# Substitutions in a minibinder against a phage integrase family recombinase

The binder covers a mostly helical surface, edged by loops, on a site-specific recombinase of the phage integrase family from Erysipelotrichales. This surface mixes nonpolar patches with histidines, threonines and positively charged side chains, and the 67-residue minibinder lays two helices across it.

Target sequence: MKTKKFKEISNEWIELKKLSVKYPTIAKYRVVIDTQLAHQFNDYTMEQFNEDIIIAYFNKLSTKENYANSTLLSIRYVLRAIINYSHQKYKTNNCSFELIKIAKKQRQINTLSNSQKINLSNYCFNNFQPISIAVAISLYTGLRIGEICALKWEDINFEDNYIYVYKTVERLKSKEDTGNKTALMILNPKTSSSKRIVPIPLFLNEFLVNYKSRYQIEDNNVFIITGNNKIPDPRTTQYRFNKLCKQFDFNTNFHTLRHSYATNCVMNEVDTKSLSEMLGHSNVGTTLNLYVHSSLEFKKKQINKISRL

Starting binder sequence: MSEEDLLFELIFSQIAQDYIKEYIDLKEELKRAKSKKKKEEVQEMIDIAEASMKNLIEDYNEFKKRR

Predicted structure:
Amino acid sequence: MKTKKFKEISNEWIELKKLSVKYPTIAKYRVVIDTQLAHQFNDYTMEQFNEDIIIAYFNKLSTKENYANSTLLSIRYVLRAIINYSHQKYKTNNCSFELIKIAKKQRQINTLSNSQKINLSNYCFNNFQPISIAVAISLYTGLRIGEICALKWEDINFEDNYIYVYKTVERLKSKEDTGNKTALMILNPKTSSSKRIVPIPLFLNEFLVNYKSRYQIEDNNVFIITGNNKIPDPRTTQYRFNKLCKQFDFNTNFHTLRHSYATNCVMNEVDTKSLSEMLGHSNVGTTLNLYVHSSLEFKKKQINKISRL
Amino acid sequence: MSEEDLLFELIFSQIAQDYIKEYIDLKEELKRAKSKKKKEEVQEMIDIAEASMKNLIEDYNEFKKRR
Repeated sequence: MKTKKFKEISNEWIELKKLSVKYPTIAKYRVVIDTQLAHQFNDYTMEQFNEDIIIAYFNKLSTKENYANSTLLSIRYVLRAIINYSHQKYKTNNCSFELIKIAKKQRQINTLSNSQKINLSNYCFNNFQPISIAVAISLYTGLRIGEICALKWEDINFEDNYIYVYKTVERLKSKEDTGNKTALMILNPKTSSSKRIVPIPLFLNEFLVNYKSRYQIEDNNVFIITGNNKIPDPRTTQYRFNKLCKQFDFNTNFHTLRHSYATNCVMNEVDTKSLSEMLGHSNVGTTLNLYVHSSLEFKKKQINKISRL
Repeated sequence: MSEEDLLFELIFSQIAQDYIKEYIDLKEELKRAKSKKKKEEVQEMIDIAEASMKNLIEDYNEFKKRR
């Protein structure tokens, strides 16, 4: 059997990777090899690798070199890939990396505090713009971003204070189109529990009436978010939310509004079955659906336990 | 496992699926991004989605203990 050195195998691995990954990625791998792995391992044979050598190397990097965790993750990926490649092709030693634990960088991206939620809610209720209405609906009904984007004014019953939710917006790739085109599509939910009537608190109903009047919306067959027949893009809404959050010096995700709705309902002891149904969860269990179902009036009573923040 | 416990699990499971779907969609968007500015922007959104999923798990565990 011919002895293979790490330097030779790492060069082979890079040349193979050029066939499947783009140049910026190859450049990153080359930097890892040349700046981190080469000085330690270029003169090693592939048969010399074992778990103890790898543990010792990563301990050295962690304690002596003070590398960021993202750099350590890159080094682990590249080293493991080269060792696995050599094992597959040349039957050299395979090494477990299970004992090499590198936490992903934990960004300190806080969820919204109660004061931040209050500030966001107050801002949206006092500023009539598309992102404000999306935030208000998500925060106080728990609707998904795609469901909000699919809403038309005709889906809101202002007299009985509810929204009929039966559509969502998704961006789908067509395999039959030339190129890599995608299109926004209005989709129906796949399960009956995703089609639902969601009560809206009276203060949200009033906000929606005022919003509609402010923009002089007369045609109920238009999307709430765009005010016309152009399908709202959930990605654009997420992007606008991110910009709004940066304006208030906090980082959070639009889906955190739905998370906050659920948490607020749990904390205010909203009936769990009613909450599950309002959130549009697929079947709460076939048996449970056969025996118990909450009425719209009961759901209205439950949602009125929460206050505008 | 009681009915209440099952419903509780379903509530948090569905919210987690929303984050997971966004995470997958953002990973695909990152692949299509052409400029360094756009890639960094999409990567920031990915990092936020990951952090939000961890916060959801923490809330789930806290509320599960209170039950």

All structures and effects on binding described here come from a structure prediction model, with no laboratory measurement behind them. Each trial alters the incumbent, meaning the best design so far, and is compared with it. Substitutions are always in the binder, and target residues are identified as such.

Trial 1. The substitution p.Asp47Glu lengthens an acidic side chain on helix 2 that only grazes target Ile109. Computed binding is essentially unchanged, so the starting design remains the incumbent. Glutamate makes the same glancing contact, suggesting that extra reach gains little here.

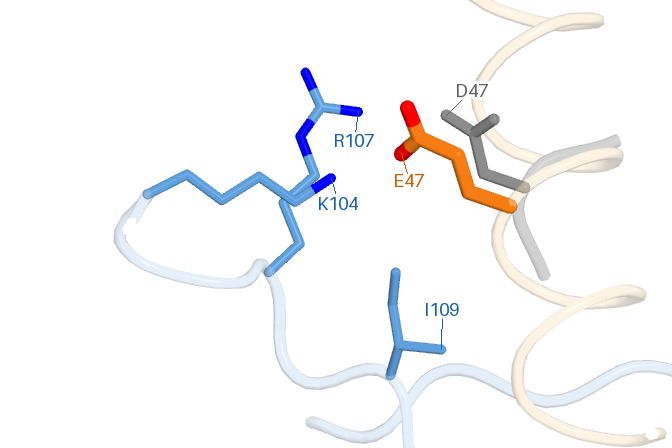
The site of p.Asp47Glu, with the old side chain in gray, the new one in orange, and target Lys104, Arg107 and Ile109 in blue. Each close-up shows one of several predicted models, with close polar atoms joined by dashes; the text follows the consensus of the predictions, so the two can differ.

Trial 2. On helix 2, p.Glu44Ser replaces a glutamate that forms a salt bridge with target Lys246. By the model, the variant is about as likely to bind, and the incumbent stays. Serine finds no lasting partner. The bridge probably contributes little, as is common when water competes for surface charges.

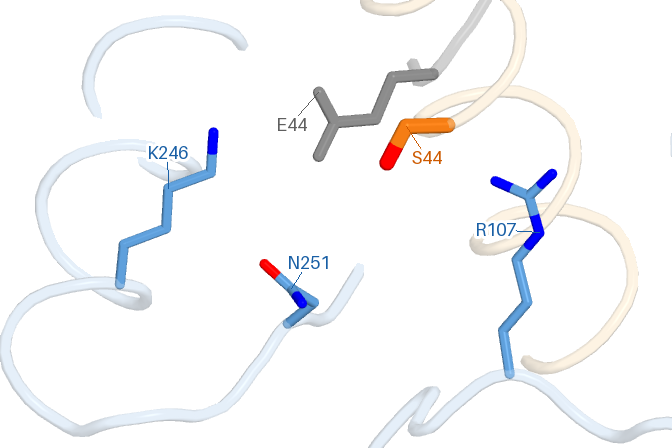
The substitution p.Glu44Ser with target Arg107, Lys246 and Asn251.

Trial 3. With p.Asp47Gln, a neutral amide replaces the aspartate at the edge of target Ile109. Computed binding holds level, and Asp47 is retained. Glutamine also just brushes that isoleucine, so neither the charge nor a small change in length seems important.

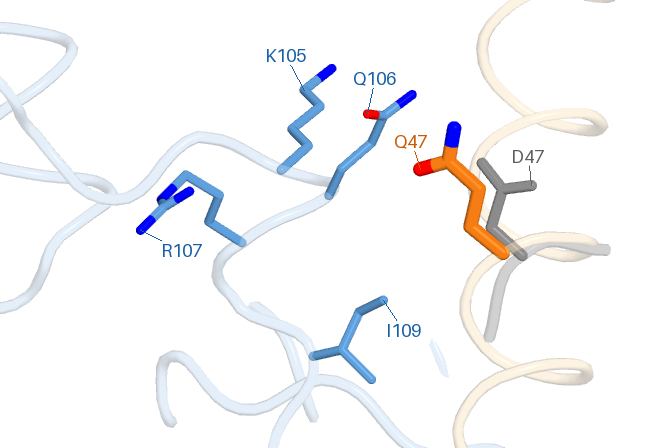
The substitution p.Asp47Gln with target Lys105, Gln106, Arg107 and Ile109.

Trial 4. In helix 1, p.Ile15Leu moves the branch point of a side chain resting against target His259. The change is predicted to stabilize the complex, and this variant becomes the incumbent. Leu15 keeps that contact and also reaches target Arg258 and Ala262. Branching farther from the backbone may fit this patch better, and leucine generally favors a helix more than isoleucine does.

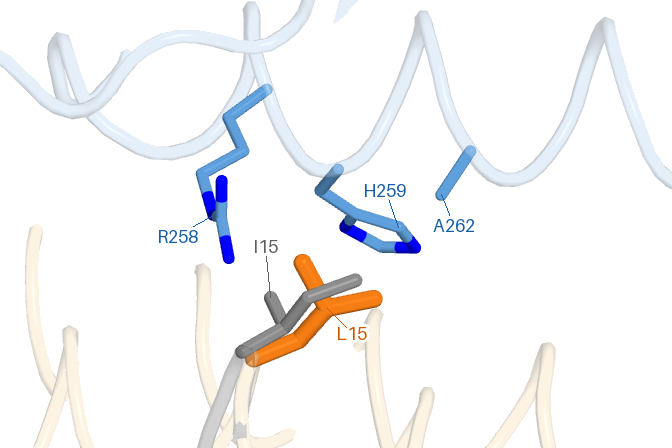
The substitution p.Ile15Leu with target Arg258, His259 and Ala262.

Trial 5. The substitution p.Asp59Lys reverses the charge of a helix 2 residue that lies against target His259 and hydrogen-bonds to it. Computed binding goes down sharply, and the incumbent stands. The model cannot place this binder reliably, so there are no new contacts to interpret. One plausible cause is that lysine cannot accept a hydrogen bond as aspartate can.

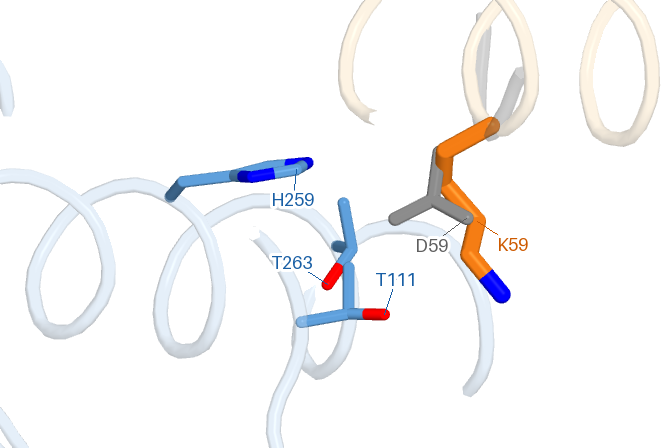
The substitution p.Asp59Lys with target Thr111, His259 and Thr263.

Trial 6. The pair p.Leu7Gly + p.Phe63Leu alters both helices. Leu7 on helix 1 touches target Lys273, while Phe63 on helix 2 covers target Thr263, Val266 and Met267. Computed binding goes up, and both substitutions are carried forward. The Gly7 backbone hydrogen-bonds to target Tyr291, and Leu63 keeps target Thr263 and Val266. Elsewhere, binder Glu3 gains a salt bridge to target Lys273, Phe8 meets target Val266, and Glu4 trades packing against target Thr272 for a backbone hydrogen bond. Smaller residues may let the helices settle differently, but neither substitution can be credited alone.

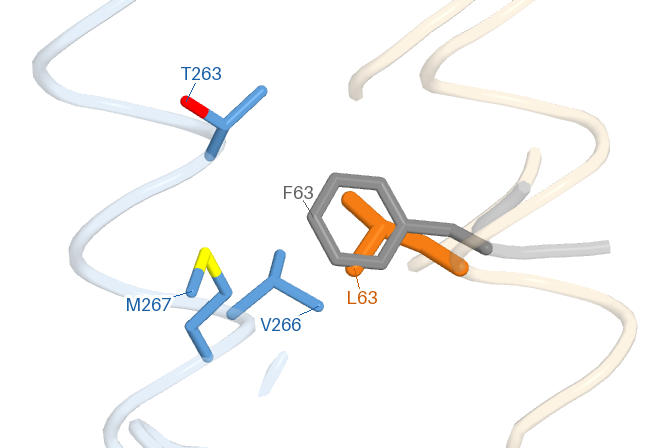
The substitution p.Phe63Leu with target Thr263, Val266 and Met267.

Trial 7. Early in helix 1, p.Leu6Ile reshapes a side chain that leans on target Tyr291. The model finds binding about equally likely, and Leu6 stays. Ile6 has no consistent target contact, while binder Leu15 picks up target Ala262 and Asn55 shifts from hydrogen bonding to packing against target Thr111. These small changes may offset one another.

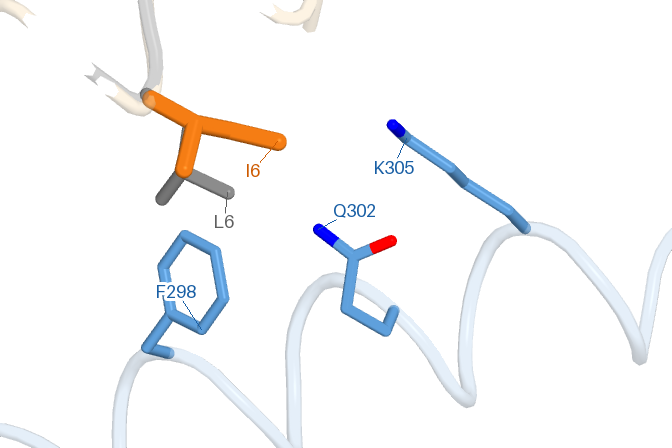
The substitution p.Leu6Ile, with the old binder overlaid on the new pose, and target Phe298, Gln302 and Lys305.

Trial 8. Two polar residues enter helix 2 in p.Met45Thr + p.Ala51Asn. In the incumbent, Met45 contacts target Gln238 and Ala51 contacts target Asn110. Computed binding scarcely moves, and the pair is set aside. Neither new residue engages the target steadily, and binder Glu22 loses its hydrogen bond to target Gln238, which suggests that these contacts are dispensable.

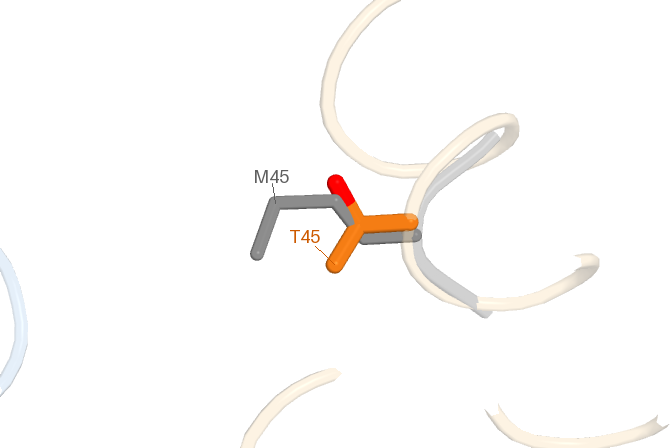
The substitution p.Met45Thr, with the old binder overlaid on the new pose and no target residue near enough to draw.

Trial 9. The combination p.Leu15Tyr + p.Ile48His puts a ring on each helix. Leu15 sits against target Arg258 and His259, and Ile48 against the target loop of Asn251, Thr252 and Asn253. Together they are predicted to destabilize the complex severely, and neither is kept. No dependable bound arrangement emerges. Rigid, partly polar rings may fit poorly where aliphatic side chains sat, though either substitution or both could be responsible.

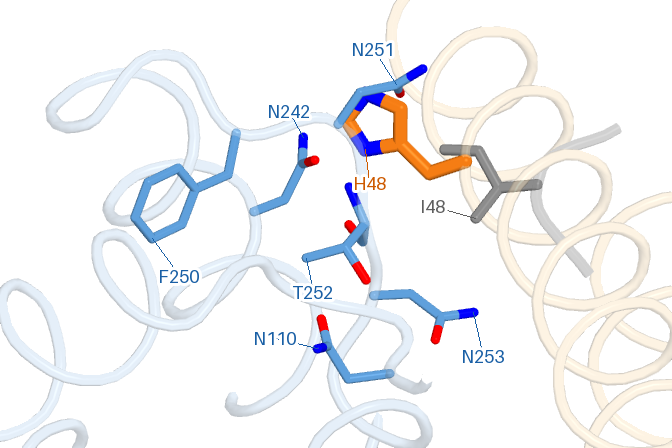
The substitution p.Ile48His with target residues including Asn251, Thr252 and Asn253.

Trial 10. In p.Asp59Leu, a nonpolar side chain of similar shape replaces the aspartate that touches target His259 and Thr263 and hydrogen-bonds to the histidine. By the model, this variant is far less likely to bind, so Asp59 remains. Leucine touches both residues but cannot make the hydrogen bond. Binder Tyr19 also loses its hold on target His259, and Phe12 leaves target Thr263. Taken with the lysine result, this suggests that the site needs a short hydrogen-bond acceptor, perhaps with a negative charge.

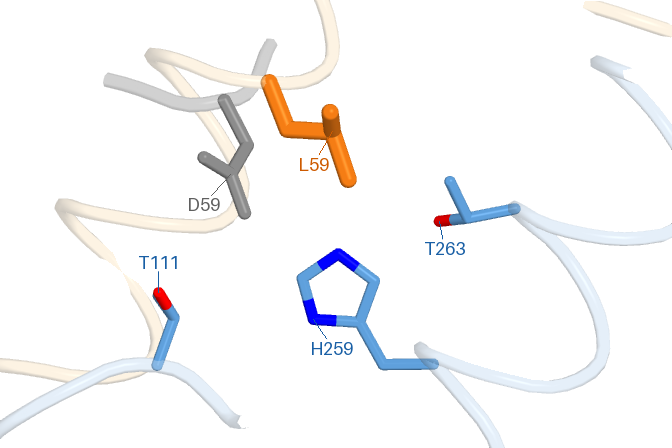
The substitution p.Asp59Leu with target Thr111, His259 and Thr263.

Trial 11. The substitution p.Asn55Glu puts an acid on helix 2 where asparagine hydrogen-bonds to target Thr111. The predicted stability of the complex is much the same, leaving the incumbent in place. Glu55 simply rests against that threonine, and binder Gln14 gains a hydrogen bond to the backbone of target Ser282. The original bond appears replaceable.

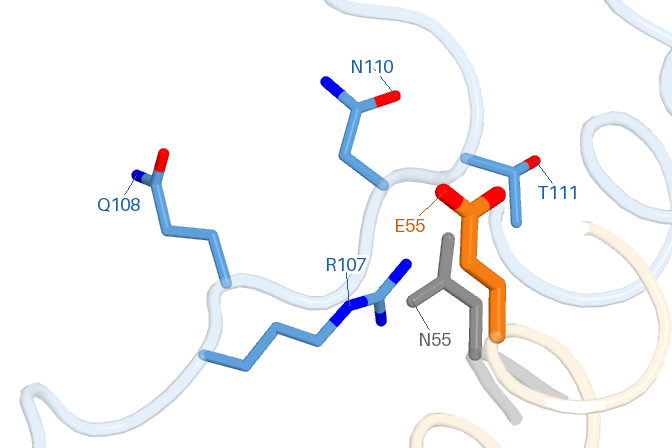
The substitution p.Asn55Glu with target Arg107, Gln108, Asn110 and Thr111.

Trial 12. On helix 1, p.Gln14Thr shortens a residue that lies against target His281 and hydrogen-bonds to both it and the backbone of target Gly280. The model rates the variant more likely to bind, making it the incumbent. Thr14 keeps the packing but neither hydrogen bond, so the contacts do not explain the gain. Possibly a shorter, less flexible side chain costs less to hold in place.

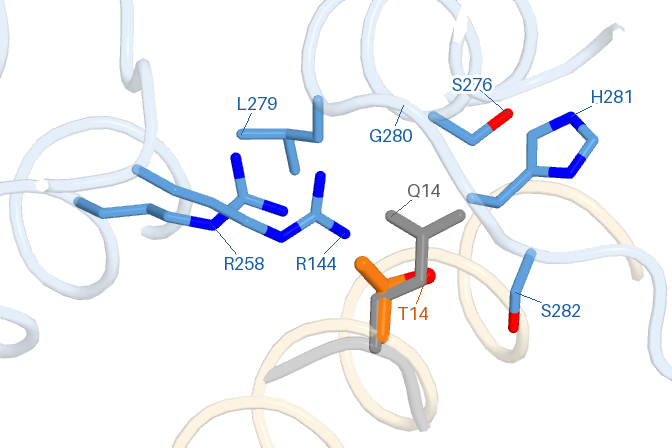
The substitution p.Gln14Thr with target residues including Gly280, His281 and Ser282.

Trial 13. The substitution p.Gly7Ala adds a methyl group where glycine skims target Thr272, Lys273, Ser276 and Tyr291. There is no appreciable change in computed binding, and Gly7 is retained. Alanine nestles against target Thr272 and Lys273, while binder Glu4 loses its backbone hydrogen bond to that threonine and several distant contacts shift. The site seems to accommodate either small residue.

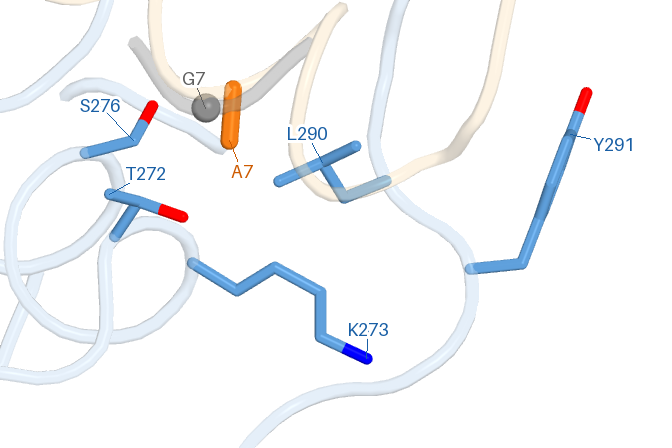
The substitution p.Gly7Ala with target Thr272, Lys273, Ser276, Leu290 and Tyr291.

Trial 14. Near the end of helix 1, p.Arg32Asn exchanges a long, charged side chain touching target Asn180 for a short amide. Computed binding stays about level, and the incumbent is unchanged. Asparagine preserves the contact, which apparently needs neither the length nor the charge of arginine.

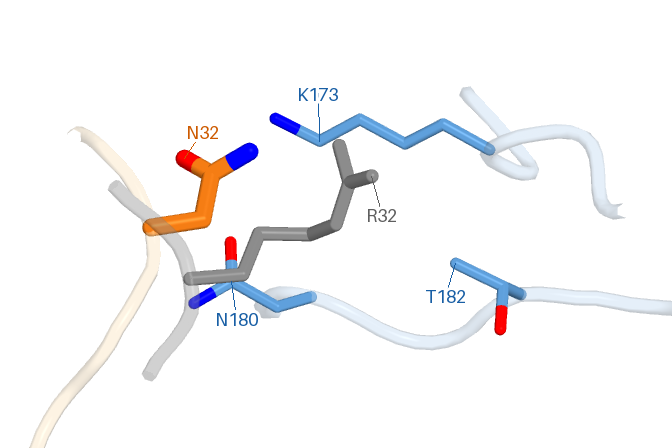
The substitution p.Arg32Asn with target Lys173, Asn180 and Thr182.

Trial 15. With p.Met45Gln, a polar residue of similar length replaces the methionine lying along target Arg235, Gln238 and Tyr239. This is predicted neither to stabilize nor to destabilize the complex noticeably, so Met45 stays. Gln45 hydrogen-bonds to target Arg235, while binder Lys38 loses its hydrogen bond to target Tyr239 and approaches the like charge of that arginine. Gains and losses may roughly cancel.

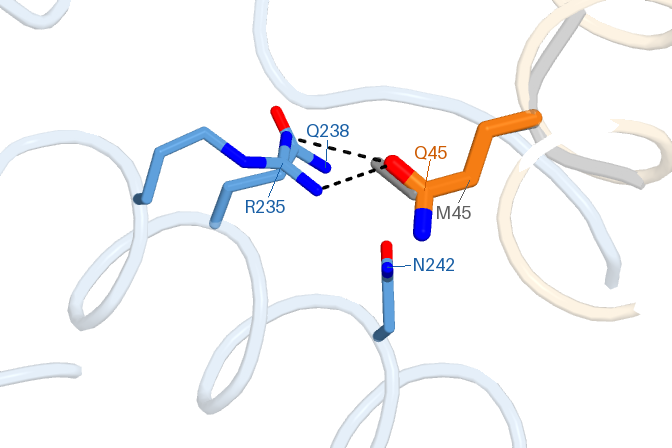
The substitution p.Met45Gln, with the old binder overlaid on the new pose, and target Arg235, Gln238 and Asn242.

Trial 16. The pair p.Glu3Tyr + p.Arg32Ser changes both ends of helix 1, where Glu3 forms a salt bridge with target Lys273 and Arg32 touches target Asn180. Computed binding goes down, and the incumbent is kept. Tyr3 lies against the lysine without pairing charges, and Ser32 has no stable partner. Binder Leu6 and Phe12 lose target Tyr291 and Thr263, respectively, although Leu15 gains target Ala262. The missing salt bridge is a plausible cause, but the two substitutions cannot be separated.

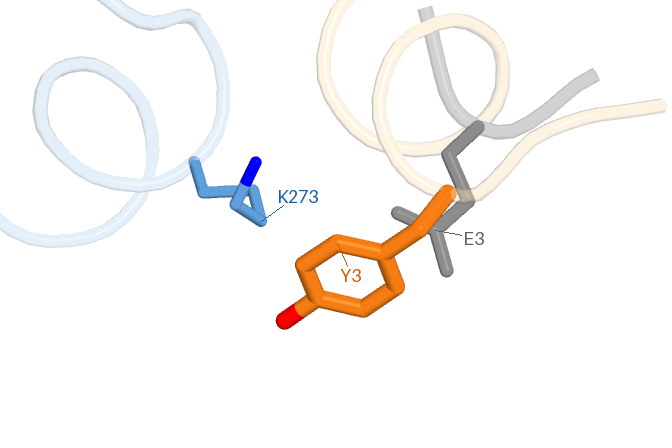
The substitution p.Glu3Tyr with target Lys273.

The best design overall is the incumbent from trial 12, carrying p.Leu7Gly + p.Gln14Thr + p.Ile15Leu + p.Phe63Leu. By the model, it is far more likely to bind than the starting design, and its interface is predicted with confidence.

Final binder sequence: MSEEDLGFELIFSTLAQDYIKEYIDLKEELKRAKSKKKKEEVQEMIDIAEASMKNLIEDYNELKKRR

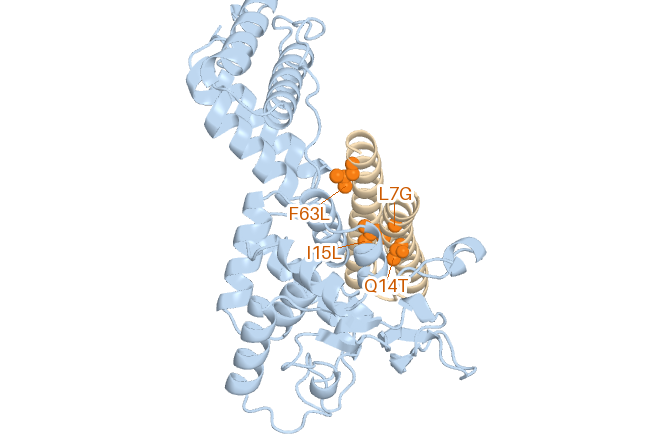
The whole final complex, with the target in pale blue, the binder in pale orange, and side chains that differ from the start as orange spheres.

The predictions favor a binder that surrounds target His259, with leucine at position 15, a hydrogen-bonding aspartate at 59, and Tyr19 and Leu56 alongside. They also favor threonine over glutamine at 14, against target His281, and a small residue at 7 combined with leucine at 63. In the final model, binder Ile11 covers target Leu275 and Leu279, Asp18 pairs with target Arg144 and Arg258, and Glu22 hydrogen-bonds to target Gln238 and Asn253. Positions 11, 18, 19, 22 and 56 are never varied, so their importance is inferred from contacts alone.

Binder positions 6, 44, 45, 47, 51 and 55 tolerate the substitutions tried, and 32 accepts asparagine. The clearest predicted liability is lysine or leucine in place of Asp59. The model also strongly disfavors tyrosine at 15 with histidine at 48 and, less severely, tyrosine at 3 with serine at 32. A cautious design therefore keeps aliphatic side chains at 15 and 48 and an acid at 3, opposite target Lys273.